The target is a DUF1870 family protein from Alphaproteobacteria, and the binder is a nanobody. The site combines helical surfaces, an exposed strand and a loop. Every structure and binding outcome here is a computational prediction, and none comes from an experiment.

Target sequence: MTPAEFRVLREGLGLAERDVSMLTLATETQIKMWERGSEPVPEREGGLVADLDREVERRLAEALVRAVSREEITLKLFKNAMDFKKAGPDMSPIPPMLAYRCHCALVGRLARALRRDGKTVDIVYS

Starting nanobody: EVQLVESGGGVVQPGRSLRLSCAASGFTFSRSVMHWVRQAPGKGLEWIGNIHSDGDTFYNPSLKSLVTISRDDSTNTLYLQMNSLRAEDTAIYYCARSSPGLFVFVDEPDFDSWGKGTLVTVSS

Structure prediction before any mutation:
Amino acid sequence: MTPAEFRVLREGLGLAERDVSMLTLATETQIKMWERGSEPVPEREGGLVADLDREVERRLAEALVRAVSREEITLKLFKNAMDFKKAGPDMSPIPPMLAYRCHCALVGRLARALRRDGKTVDIVYS
Amino acid sequence: EVQLVESGGGVVQPGRSLRLSCAASGFTFSRSVMHWVRQAPGKGLEWIGNIHSDGDTFYNPSLKSLVTISRDDSTNTLYLQMNSLRAEDTAIYYCARSSPGLFVFVDEPDFDSWGKGTLVTVSS
């Protein structure tokens, strides 16, 4: 995985460097060095971020199937991490500490994919 | 069939402690996120907190000093420990399971299973 690919994955998940630090147990300084190309992206830590993106994409695919016959769709976004945690989805295998960020990424990707398919999509706060 | 059965309610004096239980069956309890919710007479539902499959707990900030949620995955049992009970803690207490969904569509319910509740009355 290249430094640029690693950065694209992190930003596409809506993760700050701090969030990746919690996922990988690497320091924020190490993450900055990987993304800048000062050090190679380690295979294990790069794989953890790629696995997270793959799970969000799996959920996106499931959501698109569920929406296939609908022409008008209303999506919900939790306003903050606390409201999301109160609802308490078990987002396994997504780590609980990153679940809200992944939820936001999923809603954004889903809205774009549905609109590209010509559907009418609204997003409301839960 | 998913079943949630609360127990341990009753009449208790102010300042006392009480532990409620929720017996779960019909699903993989150890992978589920479980919640406690209460409803005082004439009031709406108040979320108490939850416990995730990894044991992490989150509480309503207004109640966090009074309650502890735990789980025993070997017996499929959820617990609520309440301490220093007050008259305003009089309510029906429910356990609930998080809906197994994507949480992105507005028509997905937050909880898909509820118990019938157990009444706690805090009275002198």
């Amino acid at each position: 995985m290249t430094p640029a690919e690693f950065r694209v994955l992190r930003e596409g998940l809506g993760l700050a460097e701090r969030d990746v630090s919690m996922l990988t147990l690497a320091t924020e300084t190490q993450i900055k060095m990987w993304e800048r190309g000062s050090e190679p992206v380690p295979e294990r830590e790069g794989g953890l971020v790629a696995d997270l993106d793959r799970e969000v994409e799996r959920r996106l695919a499931e959501a698109l199937v569920r929406a296939v016959s609908r022409e008008e769709i209303t999506l919900k976004l939790f306003k903050n991490a606390m409201d999301f945690k109160k609802a308490g989805p078990d987002m396994s295998p997504i780590p609980p500490m990153l679940a809200y960020r992944c939820h936001c990424a999923l809603v954004g990707r889903l809205a774009r994919a549905l609109r590209r398919d010509g559907k009418t999509v609204d997003i409301v706060y839960s | 069939e998913v079943q949630l059965v609360e127990s341990g309610g009753g009449v208790v004096q102010p300042g006392r402690s009480l532990r409620l239980s929720c017996a779960a069956s019909g699903f993989t309890f150890s992978r589920s996120v479980m919640h406690w919710v209460r409803q005082a007479p004439g009031k709406g539902l108040e979320w108490i907190g939850n416990i995730h499959s990894d044991g992490d707990t989150f509480y309503n900030p207004s109640l966090k000093s009074l309650v502890t949620i735990s789980r025993d995955d070997s017996t499929n049992t959820l617990y609520l420990q309440m301490n220093s009970l007050r008259a305003e803690d009089t309510a029906i207490y429910y356990c609930a399971r998080s809906s197994p969904g994507l949480f992105v569509f507005v028509d997905e319910p937050d909880f898909d299973s509820w118990g019938k509740g157990t009444l706690v009355t805090v009275s002198s």

Numbering runs sequentially along each chain, with no antibody scheme. The nanobody's CDR3 pairs with the target strand at T74 and K76 and lies against the helices bearing R66 and L110. CDR1, CDR2 and the start of CDR3 meet the target between K85 and P96. Each variant is built on the running best, and its mutations are kept only if predicted binding improves.

## Variant 1: V106->Y

V106 in CDR3 makes a backbone hydrogen bond with target T74 and rests against T74 and K76. Tyrosine here brings essentially no change in predicted binding. It keeps those contacts and also reaches target V124, apparently to little benefit.

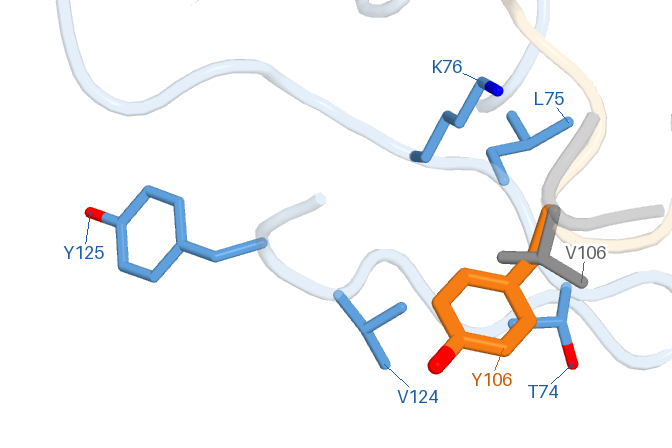
V106->Y, with the old side chain gray, the new one orange and target residues including T74, K76 and V124 blue. In every panel, a dashed line is a polar contact in that particular model; a bond that most other predictions lack is treated as absent in the text.

## Variant 2: F105->E

F105 in CDR3 sits among target A63, R66, A67, I73, L75 and L110. With glutamate, much of the predicted affinity toward the target is lost. No reliable pose emerges, probably because this largely nonpolar pocket cannot compensate a buried charge.

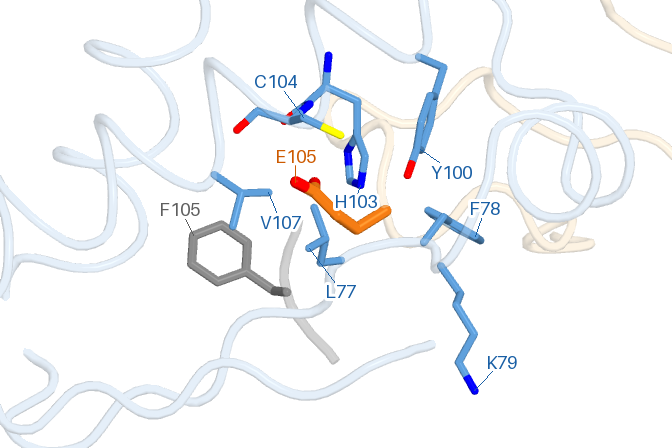
F105->E laid onto the earlier design's pose, with target residues including F78, Y100, H103 and V107.

## Variant 3: V106->D

Aspartate replaces the valine lying against target T74 and K76. As a result, predicted affinity holds. The K76 contact goes, but the backbone bond to T74 stays. Taken with the tyrosine, this suggests that position 106 works mainly through its backbone.

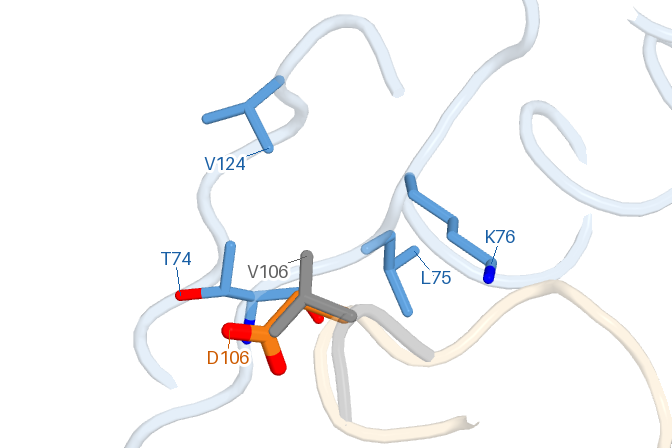
V106->D beside target T74, L75, K76 and V124.

## Variant 4: F103->Q

F103 in CDR3 leans on target P89. Glutamine gives a better predicted binder, which becomes the running best. Q103 still touches P89 and adds a hydrogen bond to target K76, so an amide seems to suit this partly polar spot better than a ring.

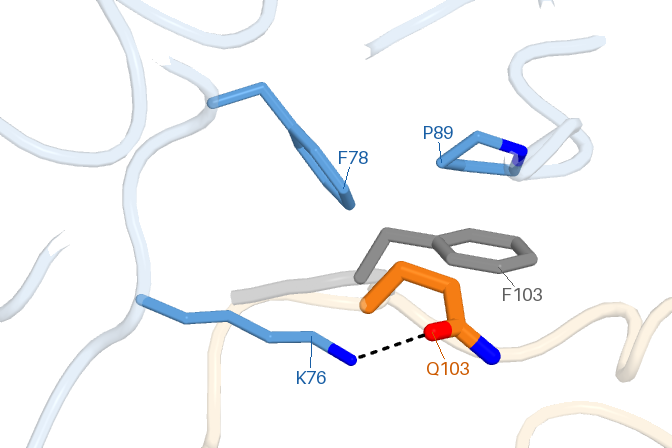
F103->Q beside target K76, F78 and P89.

## Variant 5: V33->A/V104->T

V33 in CDR1 touches target G88. V104 in CDR3 bonds to the backbone of target K76 and nestles against L106, V107 and L110. With both mutated, predicted affinity toward the target is lost.

A33 still meets G88, while T104 keeps the backbone bond but, of the helix residues, only L106. Binder Q103 also loses its hydrogen bond. A hydroxyl on a greasy surface is a plausible cause, though the two mutations are not separated.

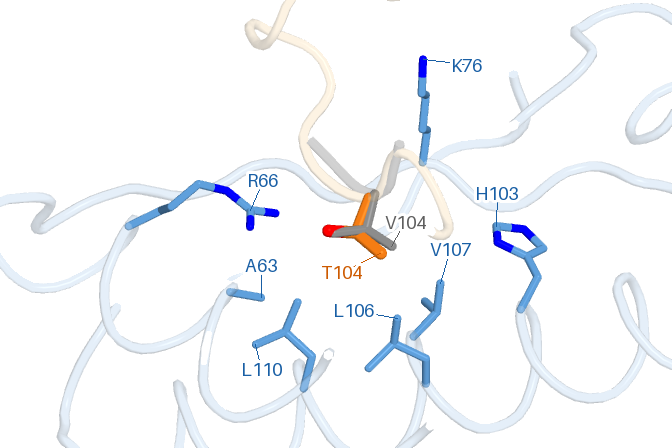
V104->T with target residues including K76, L106, V107 and L110.

## Variant 6: H52->E/V104->P

H52 in CDR2 lies against target K85 and bonds to its backbone, while V104 covers target L106, V107 and L110. As a result of this pair, predicted affinity decreases sharply.

E52 forms a salt bridge with K85, but P104 retains only L110 of those three, and binder L102 loses most of its helix contacts. Proline may distort CDR3, although E52 could share the blame.

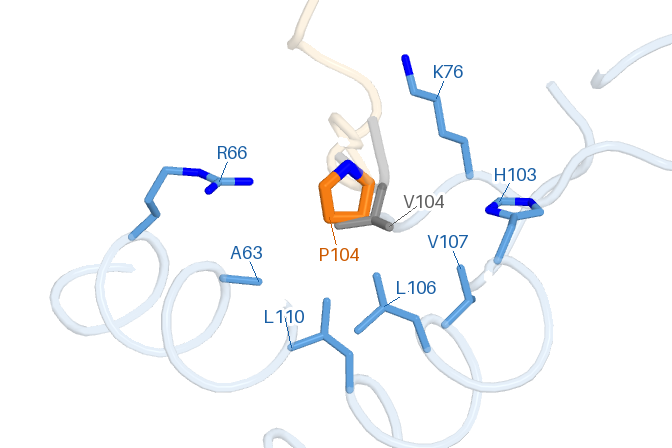
V104->P with target residues including K76, L106, V107 and L110.

## Variant 7: V104->D

This time the valine facing target L106, V107 and L110 is mutated alone. Aspartate makes a worse predicted binder. It gains a salt bridge with target R66 but gives up L106 and V107, and binder V33 and S98 let go of target G88. The new charge pair apparently cannot repay the lost packing.

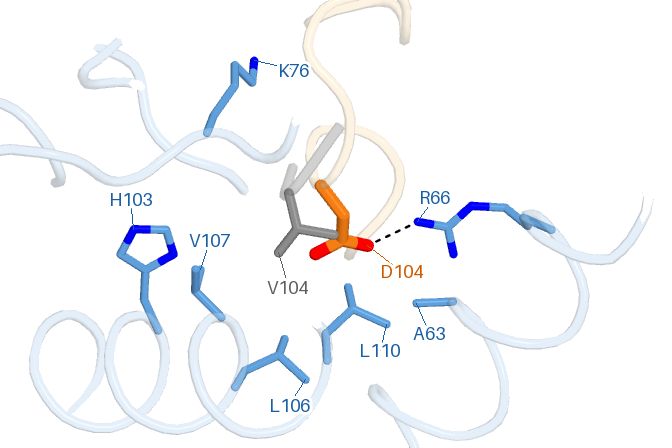
V104->D with target residues including R66, L106, V107 and L110.

## Variant 8: H35->D

H35 in CDR1 only grazes target K86, A87 and G88. With aspartate, a great deal of predicted affinity is lost, and the complex has no dependable pose. Such light contacts do not explain this, though H35 may support the nanobody's own loops.

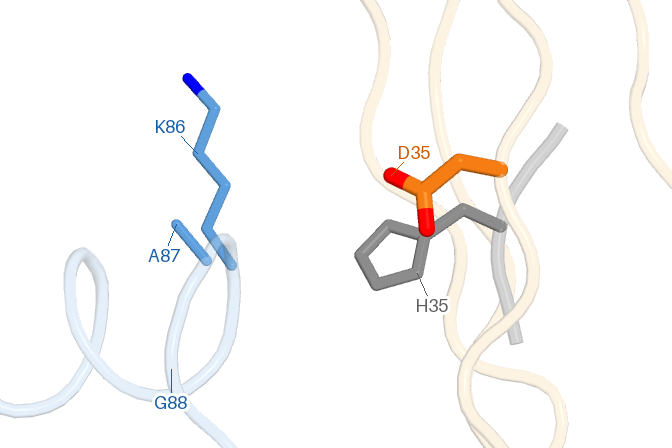
H35->D near target K86, A87 and G88.

## Variant 9: V33->L

Leucine replaces the CDR1 valine resting on target G88. As a result, predicted affinity decreases. L33 shifts to target D90, touching it and bonding to it through the binder backbone, while Q103 loses its bond to target K76. The longer side chain may nudge the nanobody out of register with this loop.

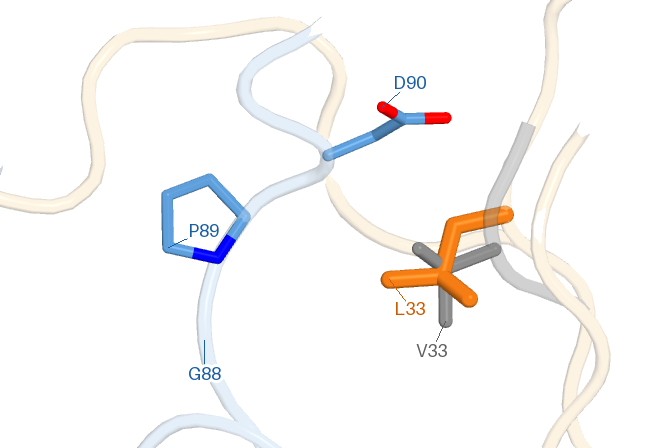
V33->L beside target G88, P89 and D90.

## Variant 10: V33->D/G101->P

V33 contacts target G88, and G101 in CDR3 skims target R59, R66 and D90. Together the mutations give a far worse predicted binder, which cannot be placed with confidence. Repulsion between D33 and target D90 could be responsible, as could proline restricting the backbone at 101.

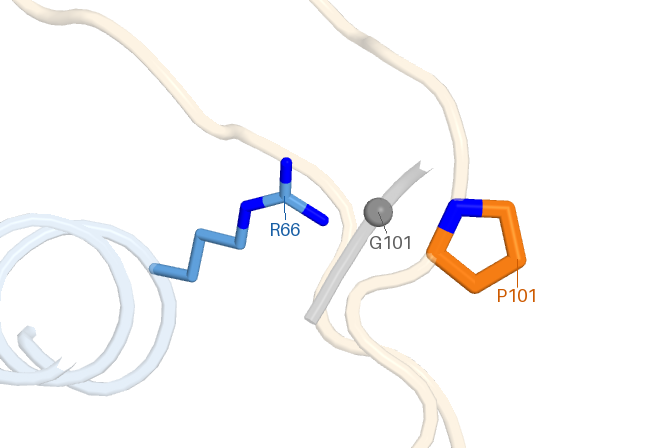
G101->P near target R66.

## Variant 11: S98->V

S98, at the start of CDR3, hydrogen-bonds to the backbone of target G88. With valine, predicted affinity toward the target is lost by a wide margin. V98 touches G88 but makes no bond, which suggests that the hydroxyl, serine's small size or both are important.

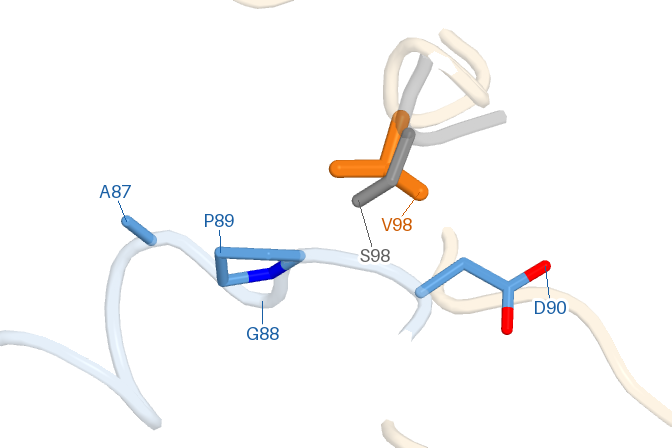
S98->V beside target A87, G88, P89 and D90.

## Variant 12: D110->L

D110 in CDR3 forms a salt bridge with target K76 in the starting design, but only brushes it in the running best. With leucine, predicted affinity increases, and the mutation is carried forward alongside Q103. The leucine settles against target A87, probably trading a marginal charge interaction for useful nonpolar contact.

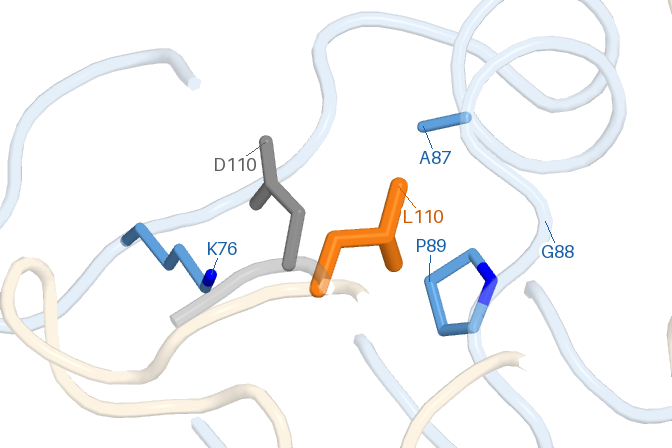
D110->L beside target K76, A87, G88 and P89.

## Variant 13: S32->H/N50->Q

S32 in CDR1 hardly reaches target D90, whereas N50 in CDR2 bonds to the backbones of target K85 and K86. The pair yields a much worse predicted binder.

H32 remains peripheral, and Q50 keeps only the K85 bond. Binder D54 and L110 also part from target P96 and A87, respectively. The longer amide may misfit the target backbone, but its effect is not isolated.

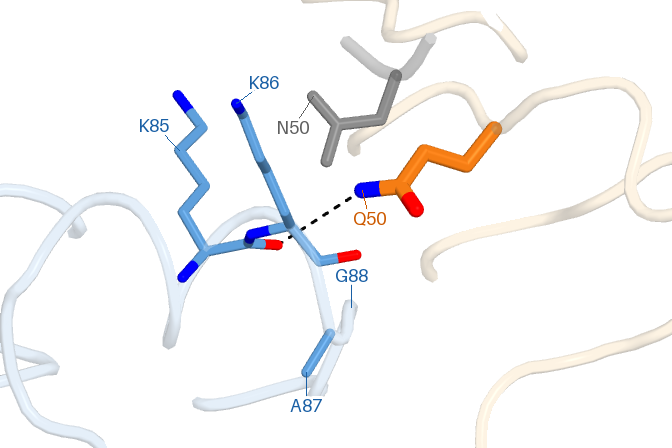
N50->Q beside target K85, K86, A87 and G88.

## Variant 14: F105->L

F105 occupies the pocket lined by target A63, R66, A67, I73 and L75. As a result of the change to leucine, predicted affinity is lost. L105 makes only glancing contacts, mostly along the strand. Read with the glutamate variant, this suggests that the pocket needs a ring's bulk and shape as well as hydrophobicity.

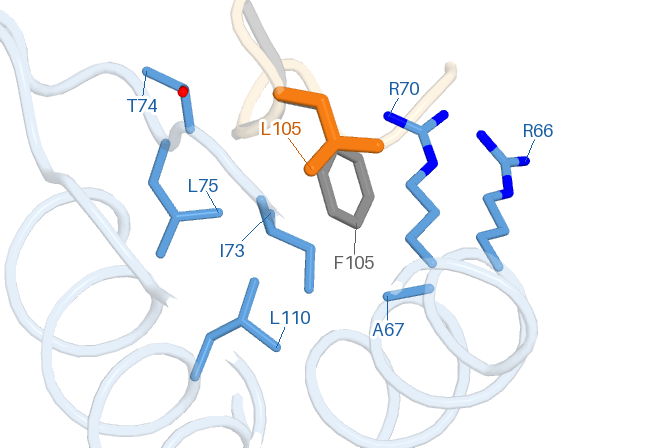
F105->L with target residues including R66, A67, I73 and L75.

## Variant 15: R31->Q/F111->Y

R31 in CDR1 lies at the fringe of target D90, S92 and P93, and F111 in CDR3 has no lasting target contact. With both mutated, predicted affinity increases, and this becomes the running best.

Q31 stays at the fringe, Y111 makes no steady contact, and binder D54 and D56 lose salt bridges to target K85. The contacts do not explain the gain, and neither mutation can be credited alone.

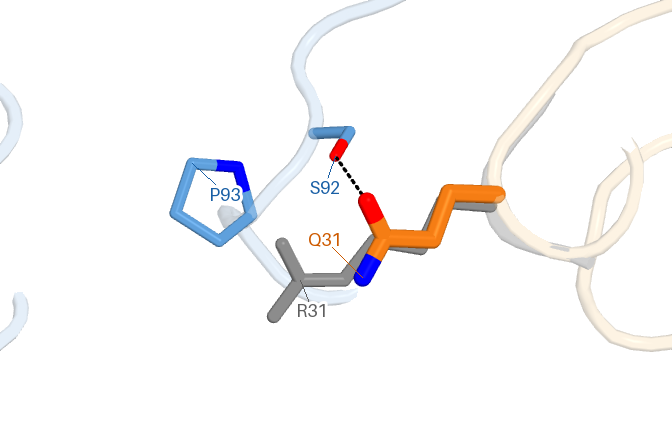
R31->Q near target S92 and P93.

## Variant 16: Q31->H/V104->M

Q31 lightly touches target D90 and S92, while V104 sits against target L106, V107 and L110. These mutations give a far worse predicted binder.

H31 stays marginal and M104 keeps the valine's partners, but binder V33, F58 and L102 lose contact with target D90, K86 and E62, respectively. Methionine may be too long to fit without shifting the interface, though a contribution from H31 cannot be excluded.

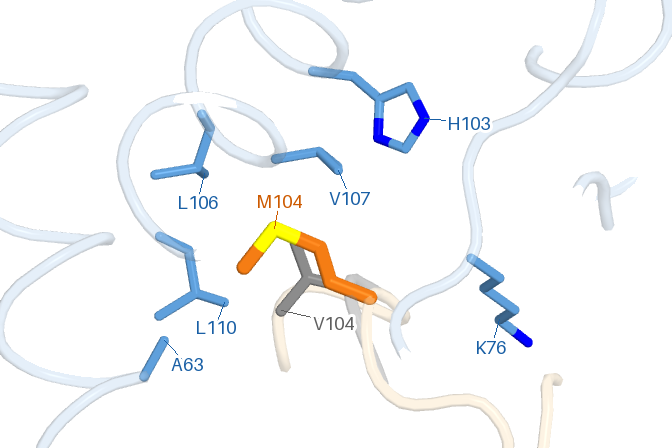
V104->M with target residues including K76, L106, V107 and L110.

## What the target wants

The best design overall is variant 15, which carries R31->Q/F103->Q/D110->L/F111->Y. It has a confidently modelled interface and is predicted to bind far better than the start.

Final nanobody: EVQLVESGGGVVQPGRSLRLSCAASGFTFSQSVMHWVRQAPGKGLEWIGNIHSDGDTFYNPSLKSLVTISRDDSTNTLYLQMNSLRAEDTAIYYCARSSPGLQVFVDEPLYDSWGKGTLVTVSS

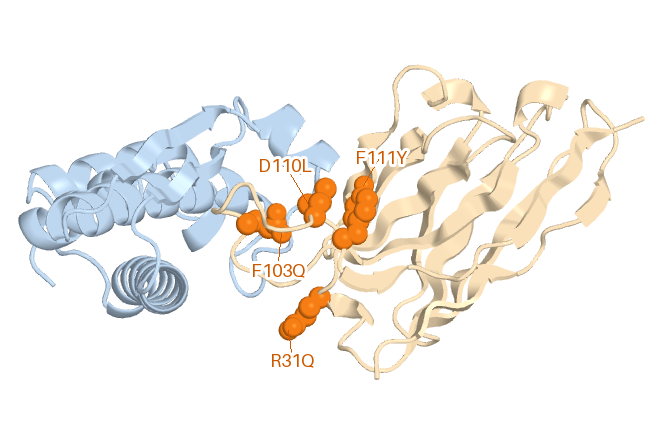
The whole final complex, with the target pale blue, the binder pale orange and side chains that differ from the start as orange spheres.

The predictions favor a CDR3 that pairs its backbone with target T74 and K76 while setting two hydrophobic side chains against the helices: a compact valine at 104 and an aromatic ring at 105. Position 106 tolerates very different side chains with its backbone bond intact. Nearby, they favor glutamine at 103 to bond with target K76, and leucine at 110 to cover target A87 and P89.

Along target K85 to G88, the favored binder residues are short polar ones that bond to backbone, N50 and S98, with V33 and H35 retained beside them. Q31 and Y111 are favored as a pair, for reasons that remain unclear.

The predictions argue against acidic residues at 35, 104 or 105, leucine at 33 or 105, and valine at 98. Every variant that replaces V104 fares worse, even when it gains a salt bridge, so preserving the existing fit appears to matter more here than adding charge pairs.